Mutating a nanobody against a bacterial Ig-like domain

Target, a bacterial Ig-like domain-containing protein from an Elusimicrobiota bacterium: MVKKQTKTVVRKTKYEITIDHPKNGEVITHKAHYAVRIGTPNQGVVELSINGSEFYKCRHSVGFWWYDWHNIPQGEHILVARLVDPQKNRTLRKSEPVKCIVK

Starting nanobody, numbered sequentially rather than by an antibody scheme: QVQLQESGGGLEQPGGSLRLSCATSGVFSNFDEIGWYRQAPGKQRELVATFTSSGKPFYADFVEGRFTISRDNAKNTVYLQMNGLRPEDTAVYYCHADMLSADDGFFDDYWGQGTQVTVSS

Backbone model:
């Protein structure tokens, strides 16, 4: 059920954030480097967590947010991005998780 | 404010088993994510197993079928059954929950204090 709490109203969120690359289920064959691309129409700071790590700041360029992922271990990985309000340093939205496979 | 309390850690031999418990003060349907992370000295924190917003369990690749996450909705408790323990599983294991705050619309992360798991070499 998507509804929560006693008033039974699904909270509408105006914030969106999506990991554009890799796609969920993508196979990555280049282990030296992958440019993770994250999109959001909203203002904020984008951060990325890989395999449950602490969140690290992404760089903003050309209308997207990027994380340069180096020396990537073989196997399955889960990526989660978050949009942070930089003044309060609190999370506005987390992306859906993306799983990828590195061969 | 959600409170998470871990228990069940301890010292084991390689190949042994432990069952971790995380008692929560919140109702599970209010969590976007609830599960287990670990951190060994000098290493980054890493996901072990979690129930995602879809309600399906997710396991880190290194688990390789040795650990099972489960939950008891009546007790608001999540468990990690760890079998086939290895010395590299030695870490502090943390319960984590991610929950939307109804009061101000931010997502907040909640962490337990951690429980030590030590597997002798």
């Amino acid at each position: 059920m998507v509804k929560k709490q006693t008033k039974t109203v699904v909270r509408k969120t105006k914030y969106e954030i999506t990991i554009d690359h890799p796609k969920n289920g993508e196979v990555i064959t280049h282990k030296a480097h992958y440019a993770v691309r994250i999109g959001t129409p909203n203002q904020g700071v984008v951060e990325l967590s890989i395999n449950g790590s602490e969140f690290y700041k992404c760089r903003h360029s050309v209308g997207f947010w990027w994380y340069d992922w180096h020396n990537i271990p073989q196997g399955e990985h889960i990526l989660v991005a978050r949009l942070v309000d930089p003044q309060k340093n609190r999370t506005l939205r987390k992306s859906e998780p993306v799983k990828c496979i590195v061969k | 404010q959600v409170q998470l309390q871990e228990s069940g850690g301890g010292l084991e031999q390689p190949g042994g088993s432990l069952r971790l418990s995380c008692a929560t003060s919140g109702v599970f349907s209010n969590f976007d994510e609830i599960g287990w992370y670990r951190q060994a000295p000098g290493k980054q924190r890493e996901l072990v197993a979690t129930f995602t917003s879809s309600g399906k369990p997710f396991y880190a690749d290194f688990v390789e079928g040795r650990f099972t996450i489960s939950r008891d909705n009546a007790k608001n408790t999540v468990y990690l059954q760890m079998n086939g323990l290895r010395p590299e599983d030695t870490a502090v294991y943390y319960c984590h929950a991610d929950m939307l705050s109804a009061d101000d619309g931010f997502f907040d992360d909640y962490w337990g204090q951690g429980t030590q798991v030590t597997v002798s070499s």

The site centred on the target's strand from Arg90 to Lys94. The nanobody's CDR3 lay against it, pairing aspartates with its basic side chains, while the framework met the target around Asn51, Gly52 and Tyr56. All structures and outcomes here were computed, and none was tested by experiment. Each mutant was made from the best design so far, called the reference, and compared with it.

1. Per the model, L100A/F106R/D108K probably impaired recognition of the target severely. In the reference, Leu100 rested on target Arg11, Phe106 lay against target Lys88, Arg90 and Leu92, and Asp108 formed a salt bridge with Arg90. The mutant had no reliable pose. Bringing positive charges to a basic surface plausibly caused repulsion, though the lost packing may also have mattered.

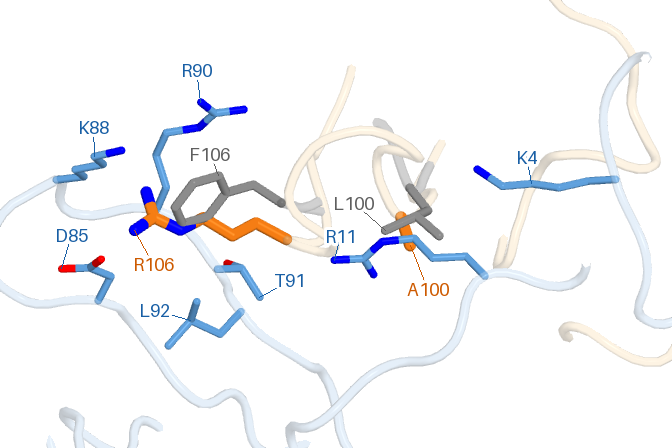
F106R and L100A laid onto the reference pose near target Arg11, Lys88, Arg90 and Leu92, with old side chains gray, new ones orange and target residues blue. Here and below, any dashes link polar atoms that lie close in one sampled model; the discussion ignores those that don't recur across predictions.

2. With D104Y/F106Q/F107P, the binder was predicted to fall far short of the reference. Asp104 had been salt-bridged to target Arg90, and Phe107 had made a backbone-to-backbone hydrogen bond with target Thr91 while packing along that strand. Proline has no amide hydrogen and may have disrupted this pairing, but the Asp104 charge and Phe106 ring went too. No dependable complex emerged.

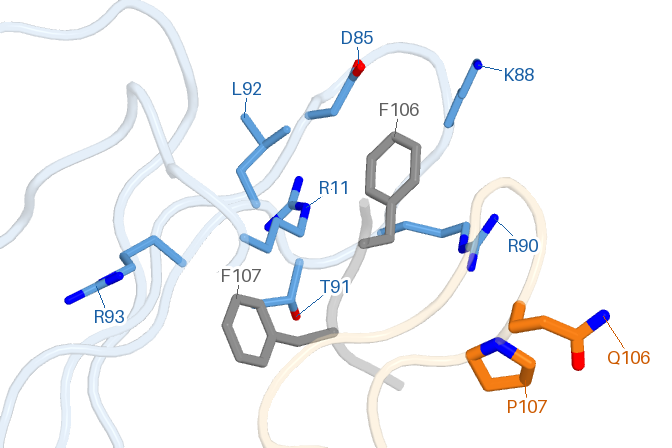
F107P and F106Q laid onto the reference pose beside target Arg90, Thr91, Leu92 and Arg93.

3. Predicted binding, given F58W/G105H/D108Q, dropped sharply. Phe58 in CDR2 had packed against target Ile78 and Lys99, while Gly105 only grazed target Leu92. Larger side chains at these positions might have crowded the interface, and neutral glutamine could not keep Asp108's salt bridge to target Arg90. The binder could not be placed with confidence, leaving these explanations open.

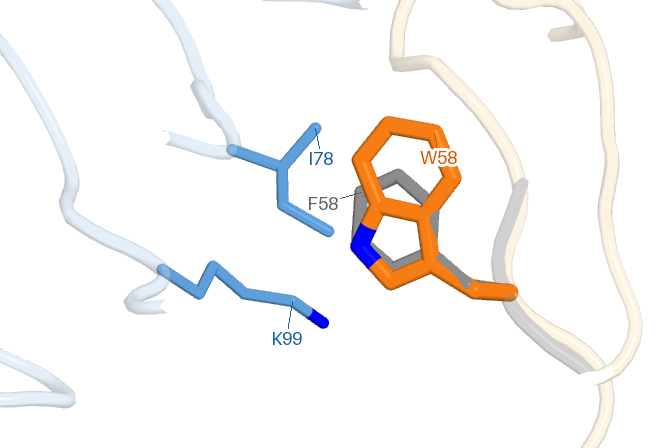
F58W laid onto the reference pose next to target Ile78 and Lys99.

4. In the model, D98E/L100D probably did great harm to recognition. Asp98 had packed against target Lys94 and formed a salt bridge with it. Glutamate kept the charge but lengthened the reach, while aspartate replaced Leu100's hydrophobic contact with target Arg11. The pose became uncertain, suggesting that complementary charge alone was not enough here.

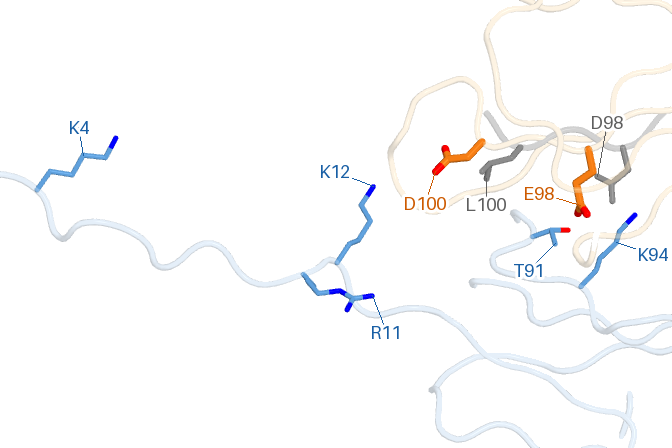
D98E and L100D with target Arg11, Lys12 and Lys94.

5. The L100A/F106N mutant was computed to underperform the reference by a wide margin. All the charges remained, yet no credible pose was found. Alanine shortened the side chain that had met target Arg11, and asparagine removed the ring from target Lys88, Arg90 and Leu92. Lysine and arginine have long hydrocarbon stems, so even a basic surface can depend on nonpolar packing.

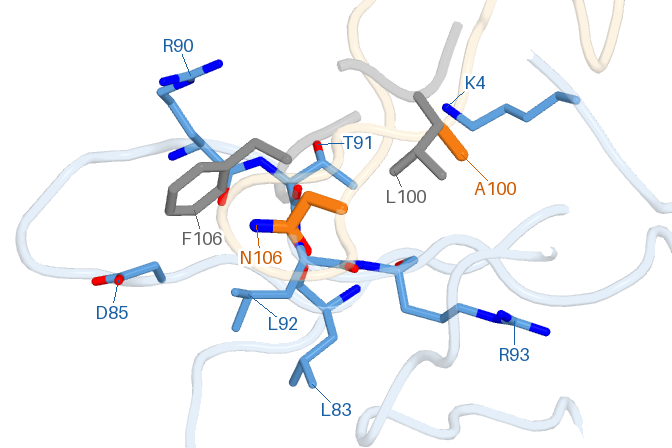
F106N and L100A laid onto the reference pose near target Asp85, Arg90 and Leu92.

6. Expected binding, given F106S, fell steeply. This single mutation was enough to leave the binder without a trustworthy pose. Serine is too small to cover the patch formed by target Lys88, Arg90 and Leu92, so the Phe106 ring appeared to be an anchor. Its loss could have contributed to the earlier results at this position.

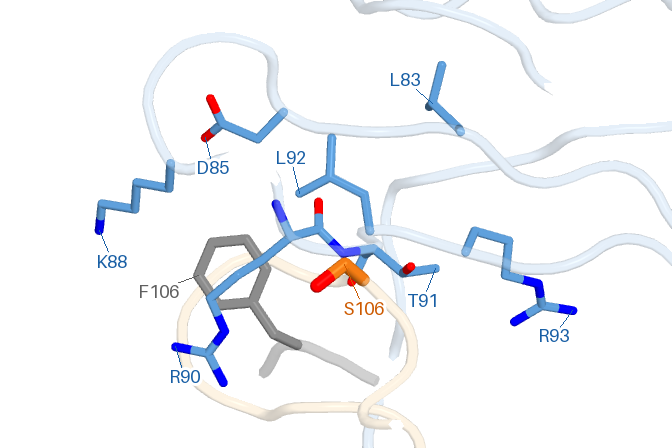
F106S laid onto the reference pose among target Lys88, Arg90 and Leu92.

7. According to the model, E33M/G105N/F107I probably enhanced recognition. In CDR1, Glu33 had lacked a steady partner, whereas Met33 packed on target Pro97. Asn105 brushed target Lys14, Tyr15, Thr91 and Leu92. Ile107, a residue well suited to strands, kept the backbone bond to target Thr91 and the packing on Thr91 and Arg93, though not on Leu92.

The pose shifted: binder Thr52 and Ser53 gained hydrogen bonds to target Glu96, and Phe58 reached target Pro97, while framework Tyr37, Gln44 and Leu47 lost their contacts with target Gly52, Tyr56 and Asn51. No single mutation could be credited, and all three were carried into the new reference.

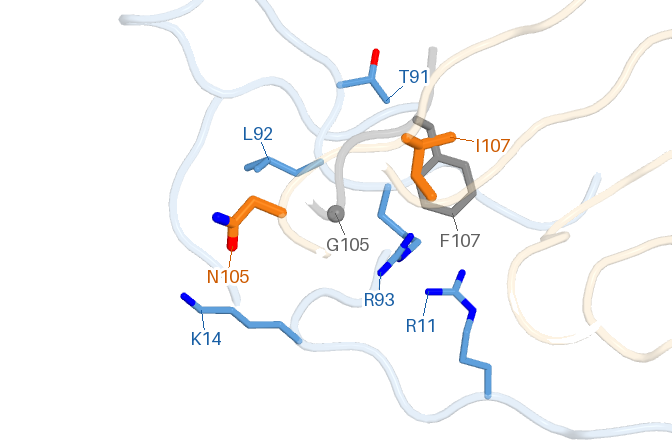
F107I and G105N with target Lys14, Thr91, Leu92 and Arg93.

8. Carrying F106Q, the binder was predicted to perform far below the new reference. Phe106 had still been lying against target Lys88, Arg90 and Leu92, and without it no convincing pose remained. Glutamine is longer than serine, but its flexible, polar side chain was apparently no substitute for a broad aromatic face.

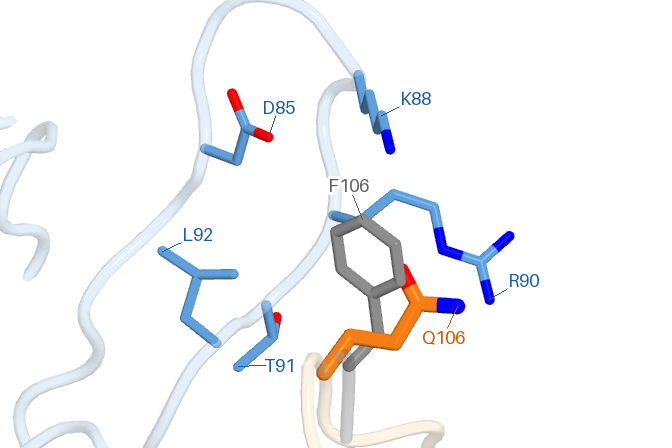
F106Q beside target Lys88, Arg90 and Leu92.

9. Modelled binding, given S54E/F106L/D108E, dropped heavily. The backbone of Ser54 had hydrogen-bonded to target Glu96, so glutamate there risked repulsion. Leucine kept position 106 hydrophobic but removed its ring, and Glu108 lengthened the side chain that had paired with target Arg90. With no reliable pose, the effects of these mutations could not be separated.

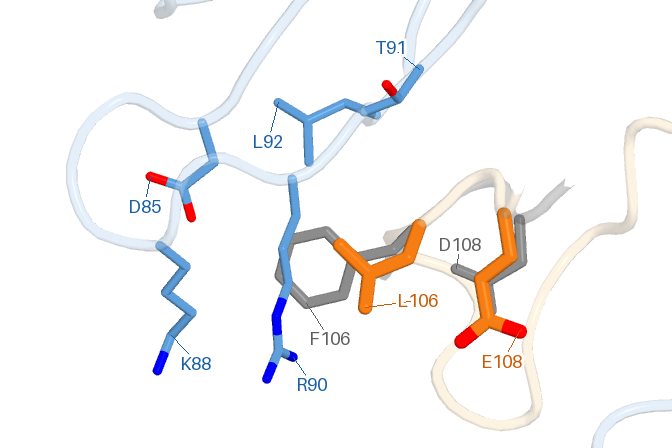
F106L and D108E near target Lys88, Arg90 and Leu92.

10. Per the model, N30E/I107D/D108T probably weakened recognition greatly. Asn30 had no stable contact, so the CDR3 changes were the likelier cause. Aspartate, which is poorly suited to strands, replaced Ile107's nonpolar packing on target Thr91 and Arg93, and threonine removed the charge facing target Arg90. The complex could no longer be modelled confidently.

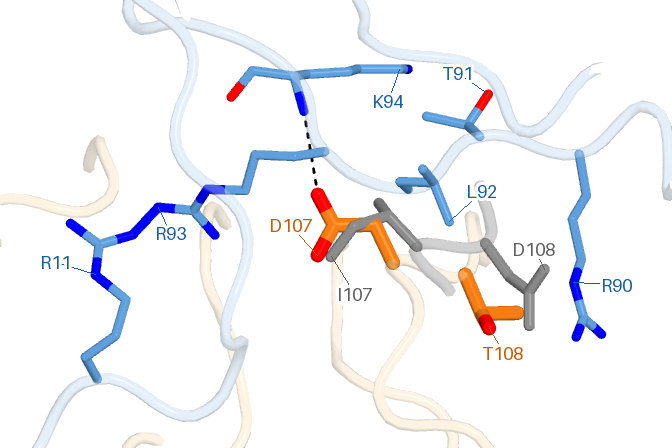
I107D and D108T alongside target Arg90, Thr91 and Arg93.

11. The D32S/D98P mutant was predicted to trail the reference by far. Asp32 had formed a salt bridge with target Arg93, but Ser32 found no steady partner. Pro98 only skimmed target Lys94, which Asp98 had held through packing and charge. The binder moved, also losing the contacts of Met33, Thr52 and Asp61 with target Pro97, Glu96 and Glu76. The salt bridges may have helped to set the pose, although proline could also have distorted CDR3.

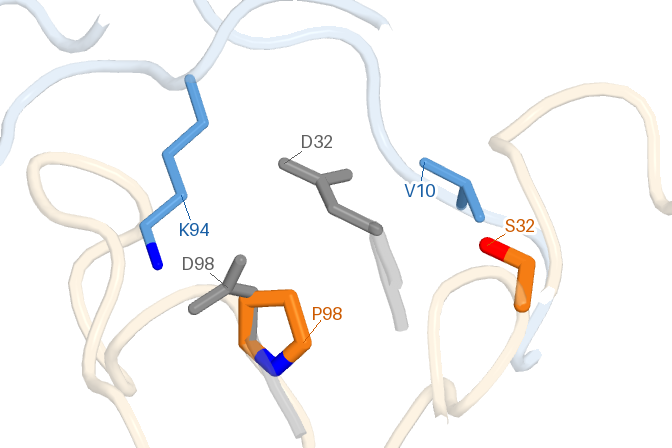
D32S and D98P near target Val10 and Lys94, with the old binder laid onto the new pose.

12. Predicted binding, given S54T, stayed about level. Ser54's backbone hydrogen bond to target Glu96 gave way to a glancing contact from Thr54. That bond therefore seemed to contribute little by itself, and the reference was kept.

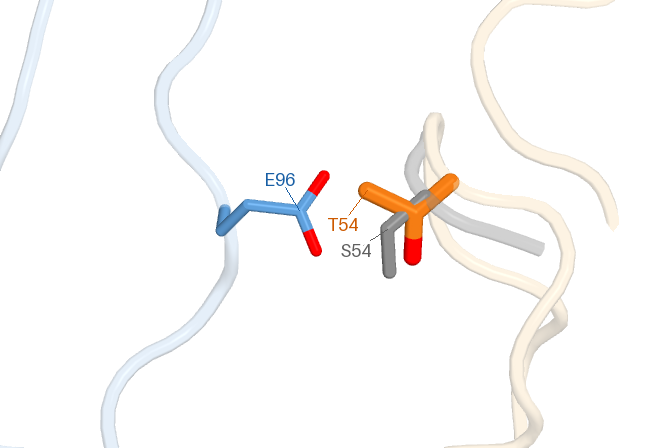
S54T next to target Glu96.

13. In the model, F58A/F106D/I107V probably impaired recognition severely. Phe58 had packed on target Ile78, Pro97 and Lys99, and valine trimmed the side chain lying on target Thr91 and Arg93. No firm pose was obtained. Given the earlier single mutants at 106, exchanging that ring for a small acid could have been sufficient, so little was learned about the other two changes.

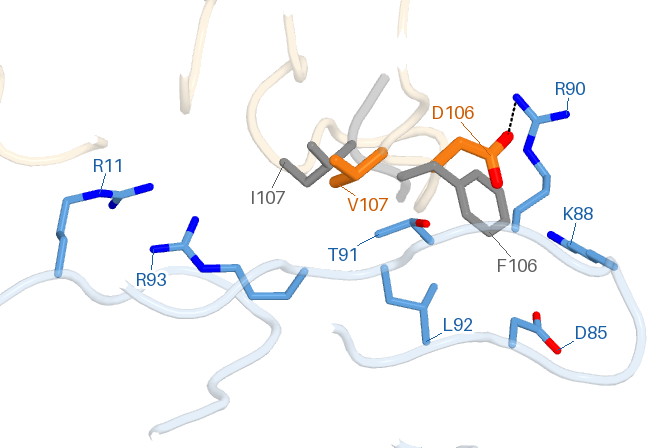
I107V and F106D with target Lys88, Arg90, Thr91, Leu92 and Arg93.

14. With S54H, the binder was computed to perform much like the reference. Histidine packed against target Glu96 in place of serine's backbone hydrogen bond. The position evidently had room for a larger side chain, but the exchange brought no clear benefit and was not retained.

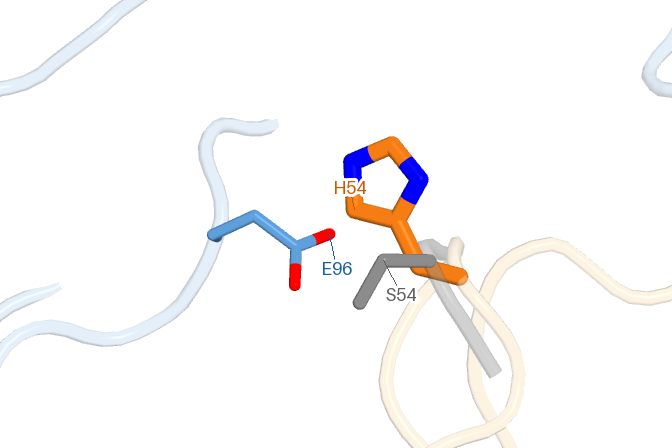
S54H next to target Glu96.

15. Expected binding, given S54K/F106Y, rose. Lys54 kept the backbone hydrogen bond to target Glu96 and added packing, bringing a positive side chain near that acid, although no salt bridge was seen. Tyr106 preserved the ring's contacts with target Lys88, Arg90 and Leu92, and also packed on and hydrogen-bonded to target Asp85. Either mutation could have produced the gain, and both entered the new reference.

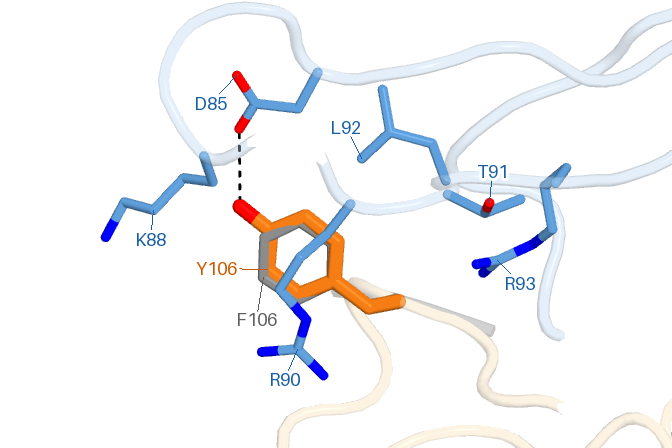
F106Y with target Asp85, Lys88, Arg90 and Leu92.

16. According to the model, Y106S probably impaired recognition. Ser106 touched and hydrogen-bonded to target Arg90, but lost tyrosine's contacts with Asp85, Lys88 and Leu92. The pose shifted, bringing binder Asn30 against target Lys7, Thr8 and Val9, while binder Asp103, Asp104 and Asn105 lost hydrogen bonds to target Lys14 and Arg93. A hydroxyl without the ring beneath it seemed insufficient, even though a pose survived this time.

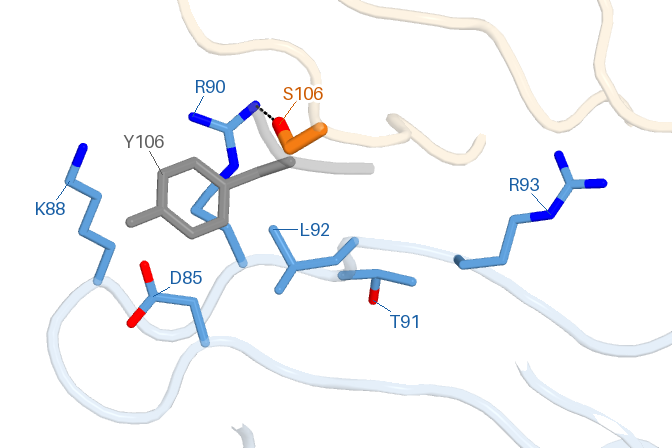
Y106S with target Asp85, Lys88, Arg90 and Leu92.

17. The F58A mutant was predicted to outperform the reference. Phe58 had packed on target Ile78, Pro97 and Lys99, whereas Ala58 only just reached Ile78. As the binder shifted, Thr52 and Ser53 lost contacts with target Glu96, but Tyr37 regained target Gly52, Leu47 restored its backbone bond to target Asn51, and Asp61 packed on target Gly75. Removing the ring may have let the framework settle closer. The mutation was kept, and its earlier poor showing probably reflected the changes that accompanied it.

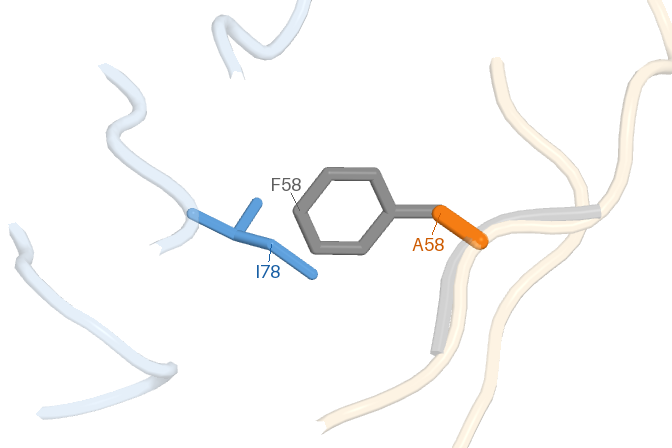
F58A beside target Ile78, with the old binder laid onto the new pose.

The best design overall carried E33M/S54K/F58A/G105N/F106Y/F107I. It had a confidently modelled interface and was predicted to bind far better than the starting nanobody.

Final sequence: QVQLQESGGGLEQPGGSLRLSCATSGVFSNFDMIGWYRQAPGKQRELVATFTSKGKPAYADFVEGRFTISRDNAKNTVYLQMNGLRPEDTAVYYCHADMLSADDNYIDDYWGQGTQVTVSS

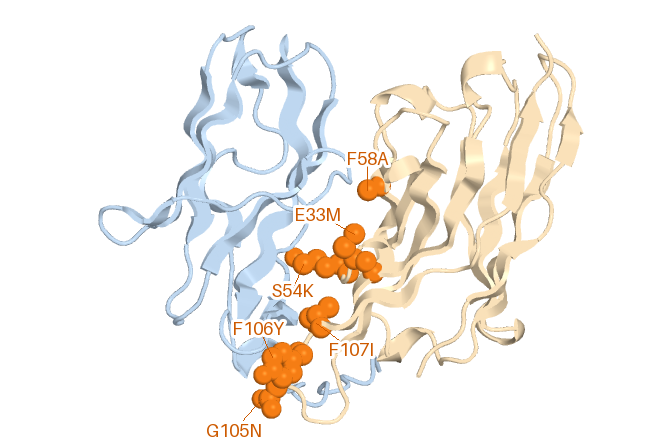
The whole final complex, with the target pale blue, the binder pale orange and side chains that differ from the start as orange spheres.

For this target, the predictions favored a CDR3 that followed the Arg90 to Lys94 strand. The clearest need was an aromatic ring at binder position 106, against target Arg90 and Leu92, with tyrosine also reaching target Asp85. Beside it, hydrophobic Ile107 maintained the backbone pairing with target Thr91, and Asn105 hydrogen-bonded to target Lys14 and Arg93. Aspartates supplied the complementary charge: binder Asp108 met target Arg90, Asp98 and Asp109 met Lys94, and Asp32 finally met Lys12.

Outside CDR3, the predictions favored methionine at binder position 33 against target Pro97 and a small residue at 58, alongside framework contacts from Tyr37 and Leu47 to target Gly52 and Asn51. Position 54, by target Glu96, accepted serine, threonine, histidine or lysine. The main thing to avoid was losing the ring at 106. Mutants that replaced Asp98, Leu100 or Asp108, or put proline or aspartate at 107, also fared badly in the predictions, though always in combination with other changes.